Pairing a strand and packing a helix on chitinase

One face of this target poses two chemical problems side by side. There is a strand whose backbone can pair with a strand from a partner, and next to it a helix that offers greasy side chains interspersed with positive charges. Beyond the strand lies a loop rich in aromatic rings. A binder has to satisfy the backbone, cover the grease and live with the charge, all at once.

The target is chitinase from Klebsiella pneumoniae, and the binder is a 64-residue miniprotein. Nobody measured binding here: the structures and the effects of every mutation are the output of a structure prediction model.

Target sequence: MKRLPLLAALPLLCASTLSAQPLMSVGYFNGGGDVTAGPGGDIDKLDVRQITHLNYSFGLIYNDEKDETNAALKDPAHLHEIWLSPKVQADLQKLPALRKQNPDLKVLLSVGGWGARGFSGAAASKETRKVFIQSAQEIVEKYGLDGIDLDWEFPVNGAWGLVASQPGDRDNFTALLKELRAAFGTRNW
Starting binder: MKDLKMSVEFETKEENGEEVLVAILRAAKEVSDDGVILMVTVPLENPTDEEIKEFADLIREVLE

Modelled complex:
Amino acid sequence: MKRLPLLAALPLLCASTLSAQPLMSVGYFNGGGDVTAGPGGDIDKLDVRQITHLNYSFGLIYNDEKDETNAALKDPAHLHEIWLSPKVQADLQKLPALRKQNPDLKVLLSVGGWGARGFSGAAASKETRKVFIQSAQEIVEKYGLDGIDLDWEFPVNGAWGLVASQPGDRDNFTALLKELRAAFGTRNW
Amino acid sequence: MKDLKMSVEFETKEENGEEVLVAILRAAKEVSDDGVILMVTVPLENPTDEEIKEFADLIREVLE
């Protein structure tokens, strides 16, 4: 039996008060409909009273990758947009009930997860990043989300410069993150 | 959460009968006055300490 979670918390930048509370307590909910998640949980049974942030997984990415097996993701009219399964859409309509349970709750959609495809293509150019980011903004507005979690899980055999599942993924990831930050930081959505 | 928050969390998973150590780097920041949050999650399999630092530094440079 080998159990070794070694939790390492990075320093909090603003921990200066005598009675500081935890700044963030993230709960994770598996919404299903992704490559690895199975059918997903029952959001009607979710208890959010003990957390500050709910990370709802997952949105996926419409893509044209050869190995993509989810036919819903292959629609060229939506290439590089975020896809939400019917179950995810139904669950996100229930956010008002969660906010009654915890009025201070922040809810994020996690995009990606283990085995998810489409990030390399969505991040590949300014034009494709704009399509992805606009899709993210529309979903945040439509469901009243508090933001997005970008969960790009690289195929693994090393660090960023060594892992390139596609050429330029490191630079494109950096550009996507900068452009997401800029887009979410404005008021003109 | 206007300041960048970062954490590293470790877990194990099984792949082809072998145990794999996964370091999960997370960062979150409120990026607008309206409180919109951008979070980044970077899972790394069997990383070196230097690889973890490189990803953390890149995320900090972009989001700080």

In the starting complex, the binder's third strand ran alongside the target's strand, with I37, M39 and T41 sharing backbone hydrogen bonds with D146, I148 and L150. Binder residues L38 and V40 faced the target helix, packing on F173, L177, L180 and R181. Each mutant below was compared with the working design, and replaced it only if predicted to be better.

The first mutant combined L4S, V40Q and E54L, and it is predicted to strongly destabilize the complex. The model settled on no reliable binding arrangement, so there are no new contacts to read. In the working design, V40 packed on the target's F173 and L177, while L4 and E54 had no steady contact. A polar amide at 40 suits that greasy patch poorly, which may have contributed, but the three mutations were not separated.

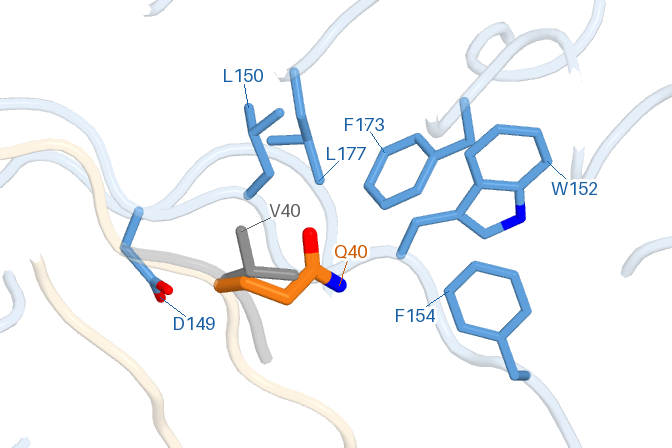
Close-up of V40Q, with the old side chain in gray, the new one in orange and target residues including L150, F173 and L177 in blue. In every panel, a dashed line is a polar contact in that particular model; a bond that most other predictions lack is treated as absent in the text.

Next came E45L, which is expected to leave affinity about unchanged. E45 had only grazed the target's W114; L45 packed on F154 and W160. The extra greasy contact brought no predicted gain, and the contacts don't say why.

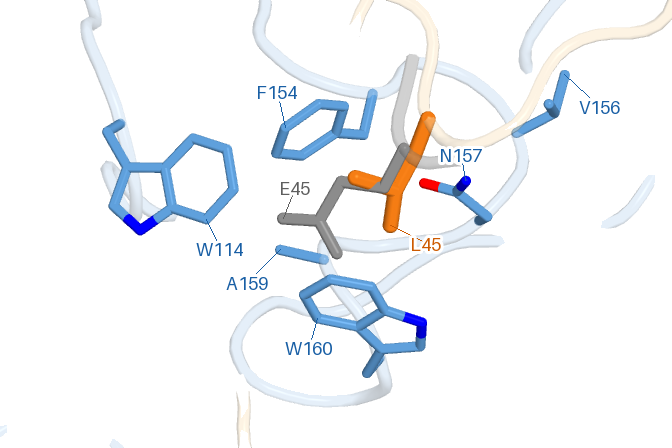
Close-up of E45L beside target residues W114, F154, N157, A159 and W160.

The mutant L38Y is predicted to destabilize the complex severely. L38 had packed on the target's L177, L180 and R181, and with tyrosine there the model found no dependable pose. The likely problem is size and polarity: a bulky ring carrying a hydroxyl replaced a compact, greasy side chain.

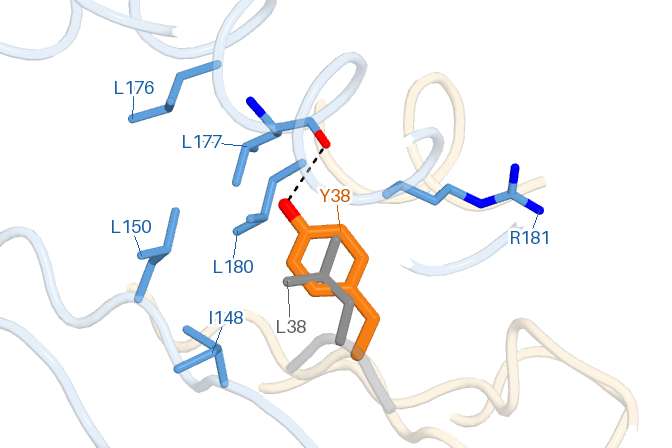
Close-up of L38Y beside target residues I148, L177, L180 and R181.

P43G is expected to enhance affinity, so G43 entered the working design. P43 had packed on the target's E153. G43 instead formed backbone hydrogen bonds with F154, and the neighboring T41 gained one with W152. Proline has no backbone N–H to offer and glycine does, which probably helped this end of the strand to pair.

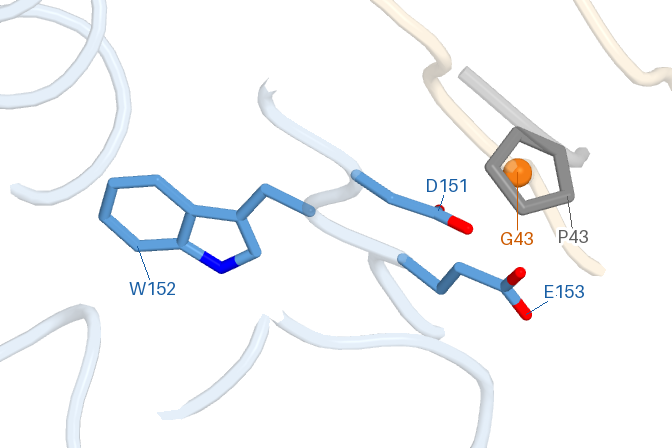
Close-up of P43G beside target residues D151, W152 and E153.

One position along, L44Y is predicted to destabilize the complex. L44 had packed on the target's V156, whereas Y44 made only slight contact with F154. Tyrosine is larger and more polar, and seems to have been a poorer match for that small greasy contact. The working design kept L44.

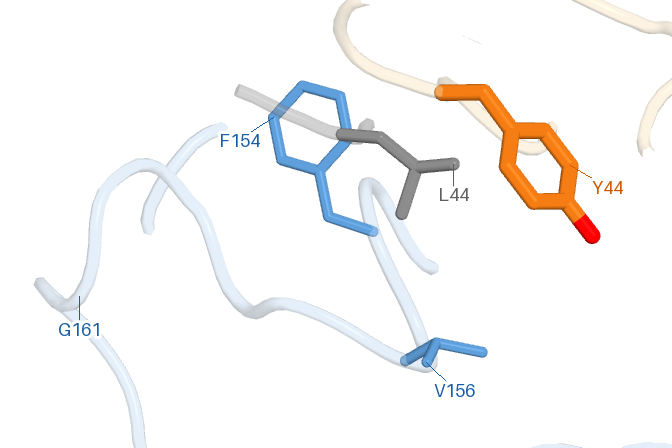
Close-up of L44Y beside target residues F154, V156 and G161.

N46Q is expected to make little difference to affinity. N46 had brushed against the target's V156, and Q46 touched nothing steadily. With so little contact to lose, a neutral result is unsurprising. N46 stayed.

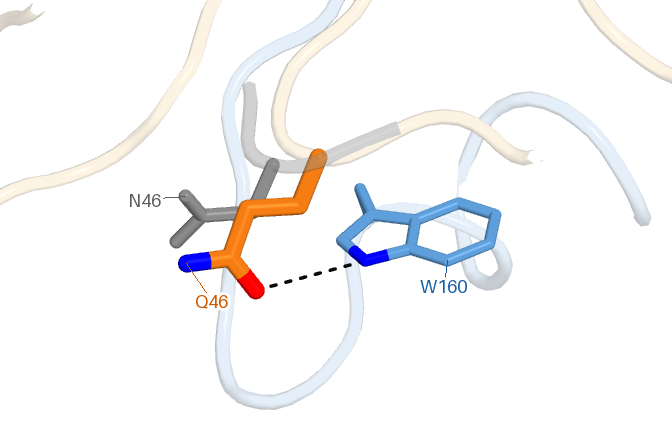
Close-up of N46Q beside target residue W160.

The triple mutant K29R, L38A and N46D is predicted to destabilize the complex greatly, again with no trustworthy pose. K29 had sat against the target's R181 despite their like charges, and arginine keeps that charge. L38A removed most of the greasy bulk facing L177 and L180, a plausible source of trouble, though the mutations were not tested apart.

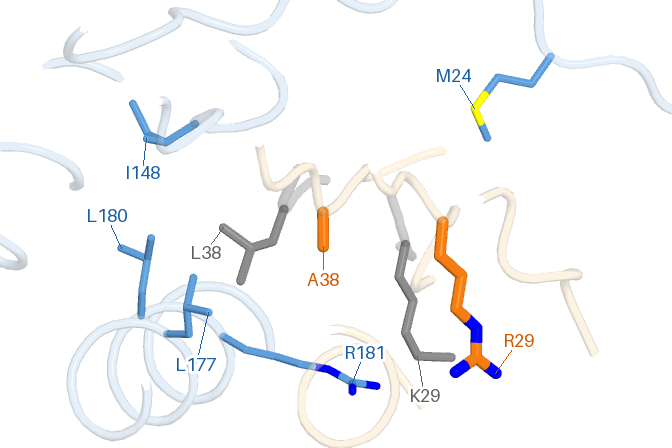
Close-up of L38A and K29R beside target residues M24, L177, L180 and R181.

E15V is predicted to leave the stability of the complex much as it was. E15 had only skimmed the target's W114, and V15 packed on it. The new contact is greasy but small, which may be why it counted for little. E15 was retained.

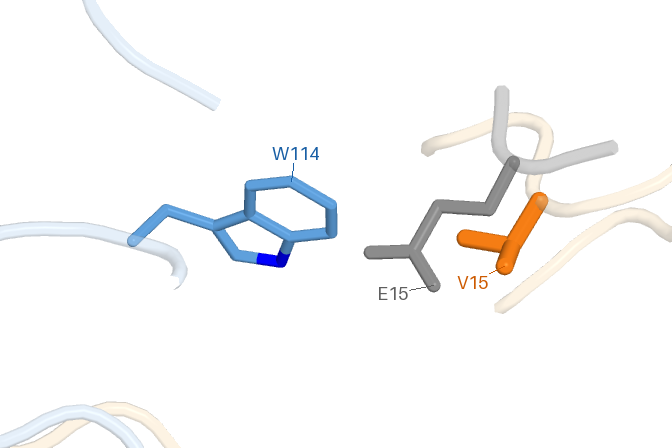
Close-up of E15V beside target residue W114.

The mutant carrying V36F, E45L and L58I together is predicted to stabilize the complex, and all three mutations joined the working design. V36 had packed on the target's F184 and W189; F36 reached V140, D146, G147, I148, F184 and R187. L45 packed on F154, N157 and A159, while I58 kept L58's contacts with R170, F173 and T174. Some contacts were lost, including R26's hydrogen bond to Y28. The larger greasy surface of F36 is an appealing explanation, but no mutant isolated it.

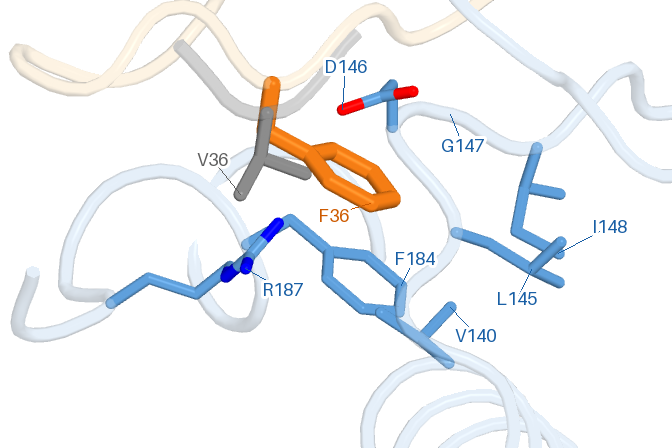
Close-up of V36F beside target residues V140, D146, I148, F184 and R187.

L45M is expected to have almost no effect on affinity. M45 still packed on the target's F154 and A159, exchanged packing on N157 for a backbone hydrogen bond to it, and added W160. Both side chains are flexible and greasy, so similar behavior makes sense. L45 remained.

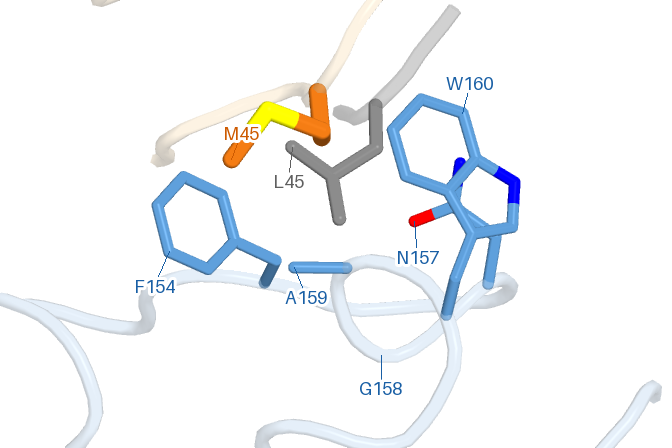
Close-up of L45M beside target residues F154, N157, A159 and W160.

With D33E, F36A and I58P combined, the complex is predicted to be destabilized. A36 lost all of F36's contacts and packed on the target's W189 instead. P58 held on to T174 but not R170 or F173, and residue 33 touched nothing steadily before or after. The lost greasy surface at 36 and 58 fits the result, without showing which mattered more.

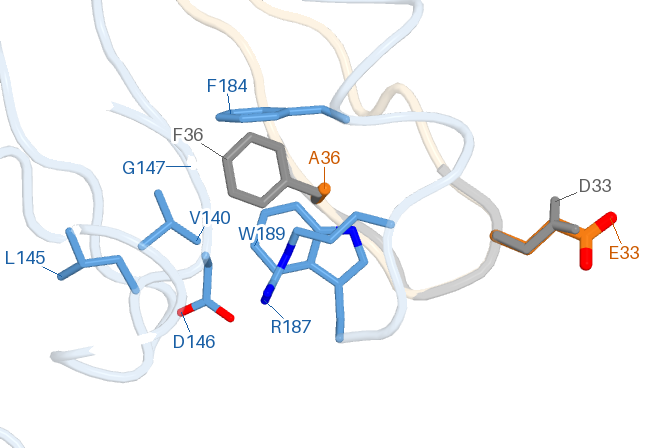
Close-up of F36A and D33E beside target residues V140, D146, F184, R187 and W189.

The combination M1L, V40F and I58E is expected to reduce affinity. L1 kept M24 but lost H53. F40 packed on the target's L150 and L177, no longer on F173. E58 gained a salt bridge with R170 and a hydrogen bond to T174, yet gave up its packing on F173. The new polar contacts evidently did not make up for the combined changes, perhaps because greasy packing was lost.

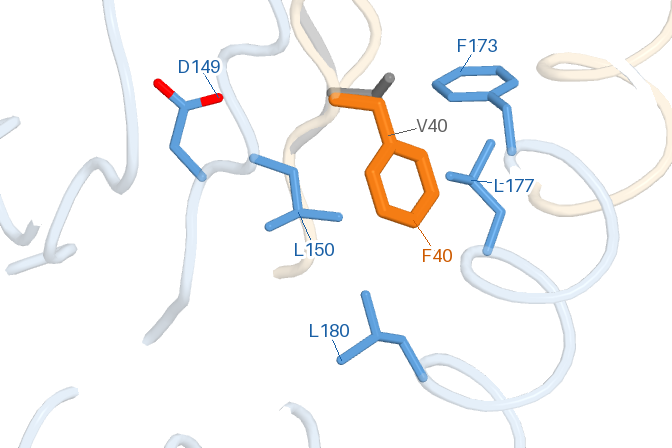
Close-up of V40F beside target residues L150, F173, L177 and L180.

I37L, L45E and F55I together are predicted to destabilize the complex. L37 preserved I37's packing on the target's L108 and its backbone bonds with D146 and I148. E45 swapped F154, N157 and A159 for V156, and I55 left P155, R170 and F173 for V163. The shared theme is less greasy contact around the loop and helix, so 45 and 55 are likelier culprits than 37, though this remains an inference.

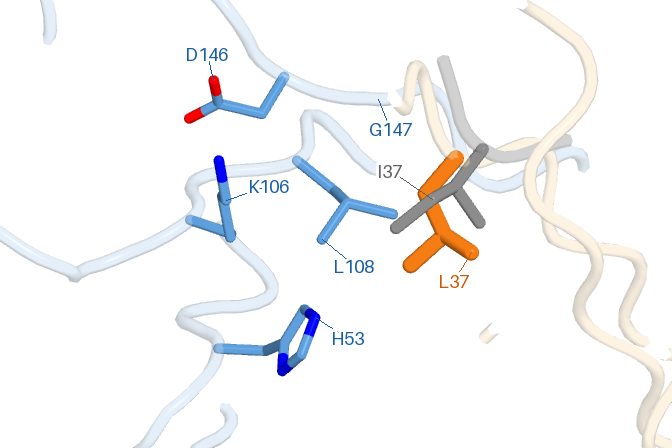
Close-up of I37L beside target residues H53, K106, L108 and D146.

The mutant with L38H, V40W and V42Y is predicted to be far less stable, and its pose could not be trusted. In the working design, L38 and V40 covered L177 and its neighbors on the target helix, while V42 packed on P155 and F173. All three replacements are bulkier or more polar, and may simply not fit. Their separate effects are unknown.

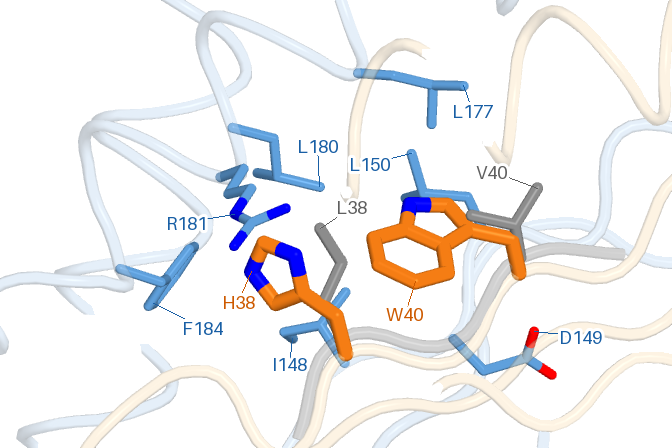
Close-up of L38H and V40W beside target residues L150, L177, L180, R181 and F184.

M1L, D33N and L63D, taken together, are expected to reduce affinity sharply. L1 lost steady contact with the target's M24 and H53, and residue 33 again touched nothing. L63 had only lightly touched L177 and R181; D63 made a backbone hydrogen bond to R181. An acid near an arginine ought to be tolerable, so the contacts do not explain so large a drop.

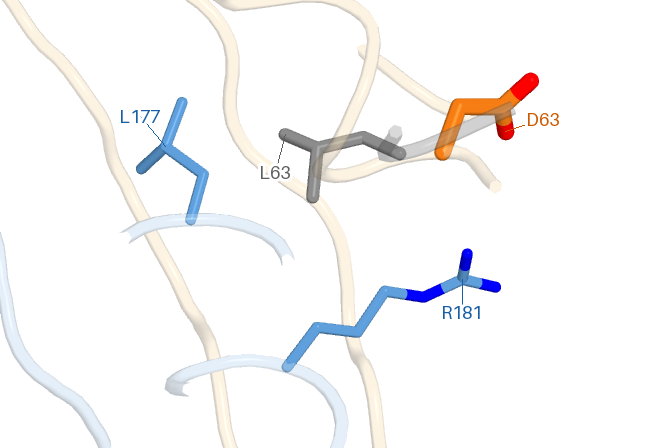
Close-up of L63D beside target residues L177 and R181.

The triple mutant D33F, F36N and L38M is predicted to destabilize the complex. F33 found no steady contact, and M38 kept all of L38's. N36 formed a hydrogen bond to the backbone of the target's F184 and packed on W189, but lost F36's broad greasy contact. That makes F36N the likeliest cause, short of proof.

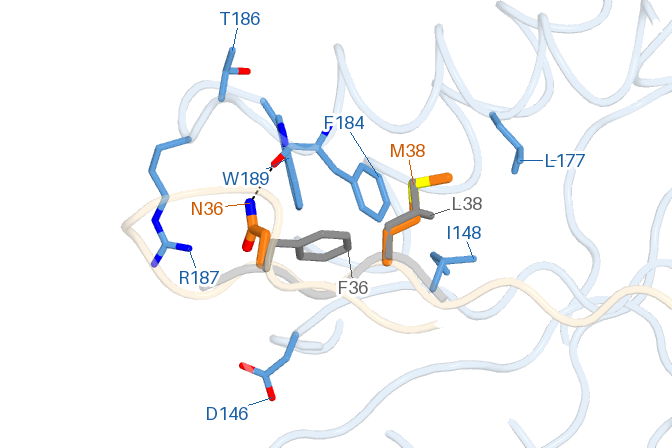
Close-up of F36N and L38M beside target residues D146, I148, L177, F184 and W189.

M1W, V31P and I58F in one mutant are expected to reduce affinity greatly. The whole pose shifted. W1 barely touched the target's R181, P31 lost V31's packing on R181 and F184, and F58 kept R170 and F173 but not T174. Elsewhere, D34's salt bridge with R187 disappeared. Proline restricts the backbone, which could have contributed to the shift, but the blame cannot be divided.

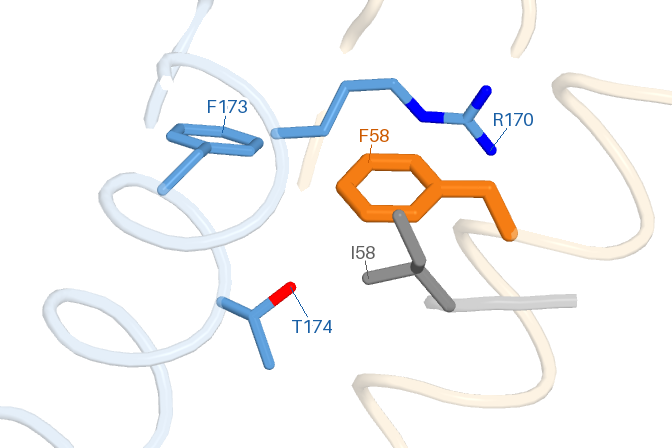
Close-up of I58F beside target residues R170, F173 and T174.

G43E is predicted to destabilize the complex. The backbone hydrogen bonds with the target's W152 survived, and E43 also packed on E153 and F154. However, it placed a negative charge close to that of E153, and this repulsion probably outweighed the added packing.

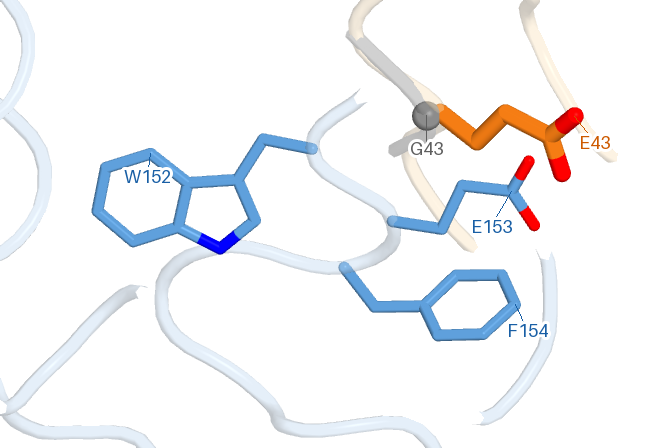
Close-up of G43E beside target residues W152, E153 and F154.

The best design overall was therefore the starting binder with P43G, V36F, E45L and L58I, and it is predicted to be far more stable in complex than the start.

Final binder: MKDLKMSVEFETKEENGEEVLVAILRAAKEVSDDGFILMVTVGLLNPTDEEIKEFADIIREVLE

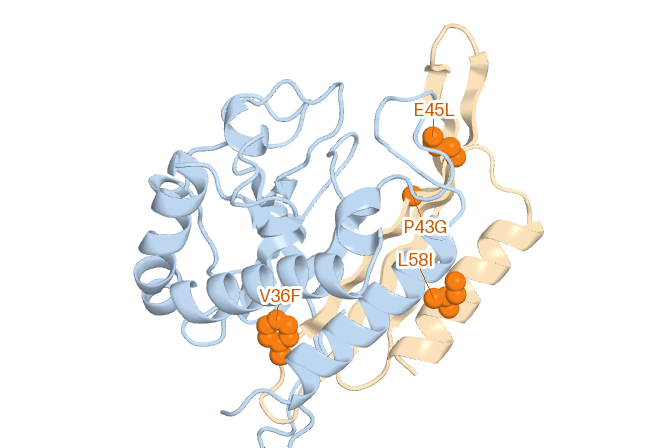
The whole final complex, with the target in pale blue, the binder in pale orange and the side chains that differ from the start as orange spheres.

What does this target want from a binder? The predictions favor a strand, residues 37 to 43, whose backbone pairs with the target's D146 to W152. At 43 they favor glycine over both proline and glutamate, each compared singly: keep the backbone free to bond, and keep negative charge away from E153.

Facing the helix, they favor leucine at 38 and valine at 40, compact greasy side chains against F173, L177 and L180. Tyrosine at 38 fared badly alone; every other replacement at these two positions also fared worse, but always in company. Isoleucine at 58 suits R170, F173 and T174, while proline, glutamate and phenylalanine appeared only in weaker combinations.

At 36, a large aromatic side chain looks best for the pocket around V140, I148 and F184, since alanine and asparagine both came with predicted losses, though never alone. Near the aromatic loop, leucine is preferred to tyrosine at 44. Position 45 accepts leucine or methionine equally, and the evidence against glutamate there is mixed. Positions 15 and 46 tolerated their single mutations, so they are predicted to offer little to gain. The broad advice is to protect the strand pairing and the greasy core first, and not to expect a new polar contact to pay for lost packing.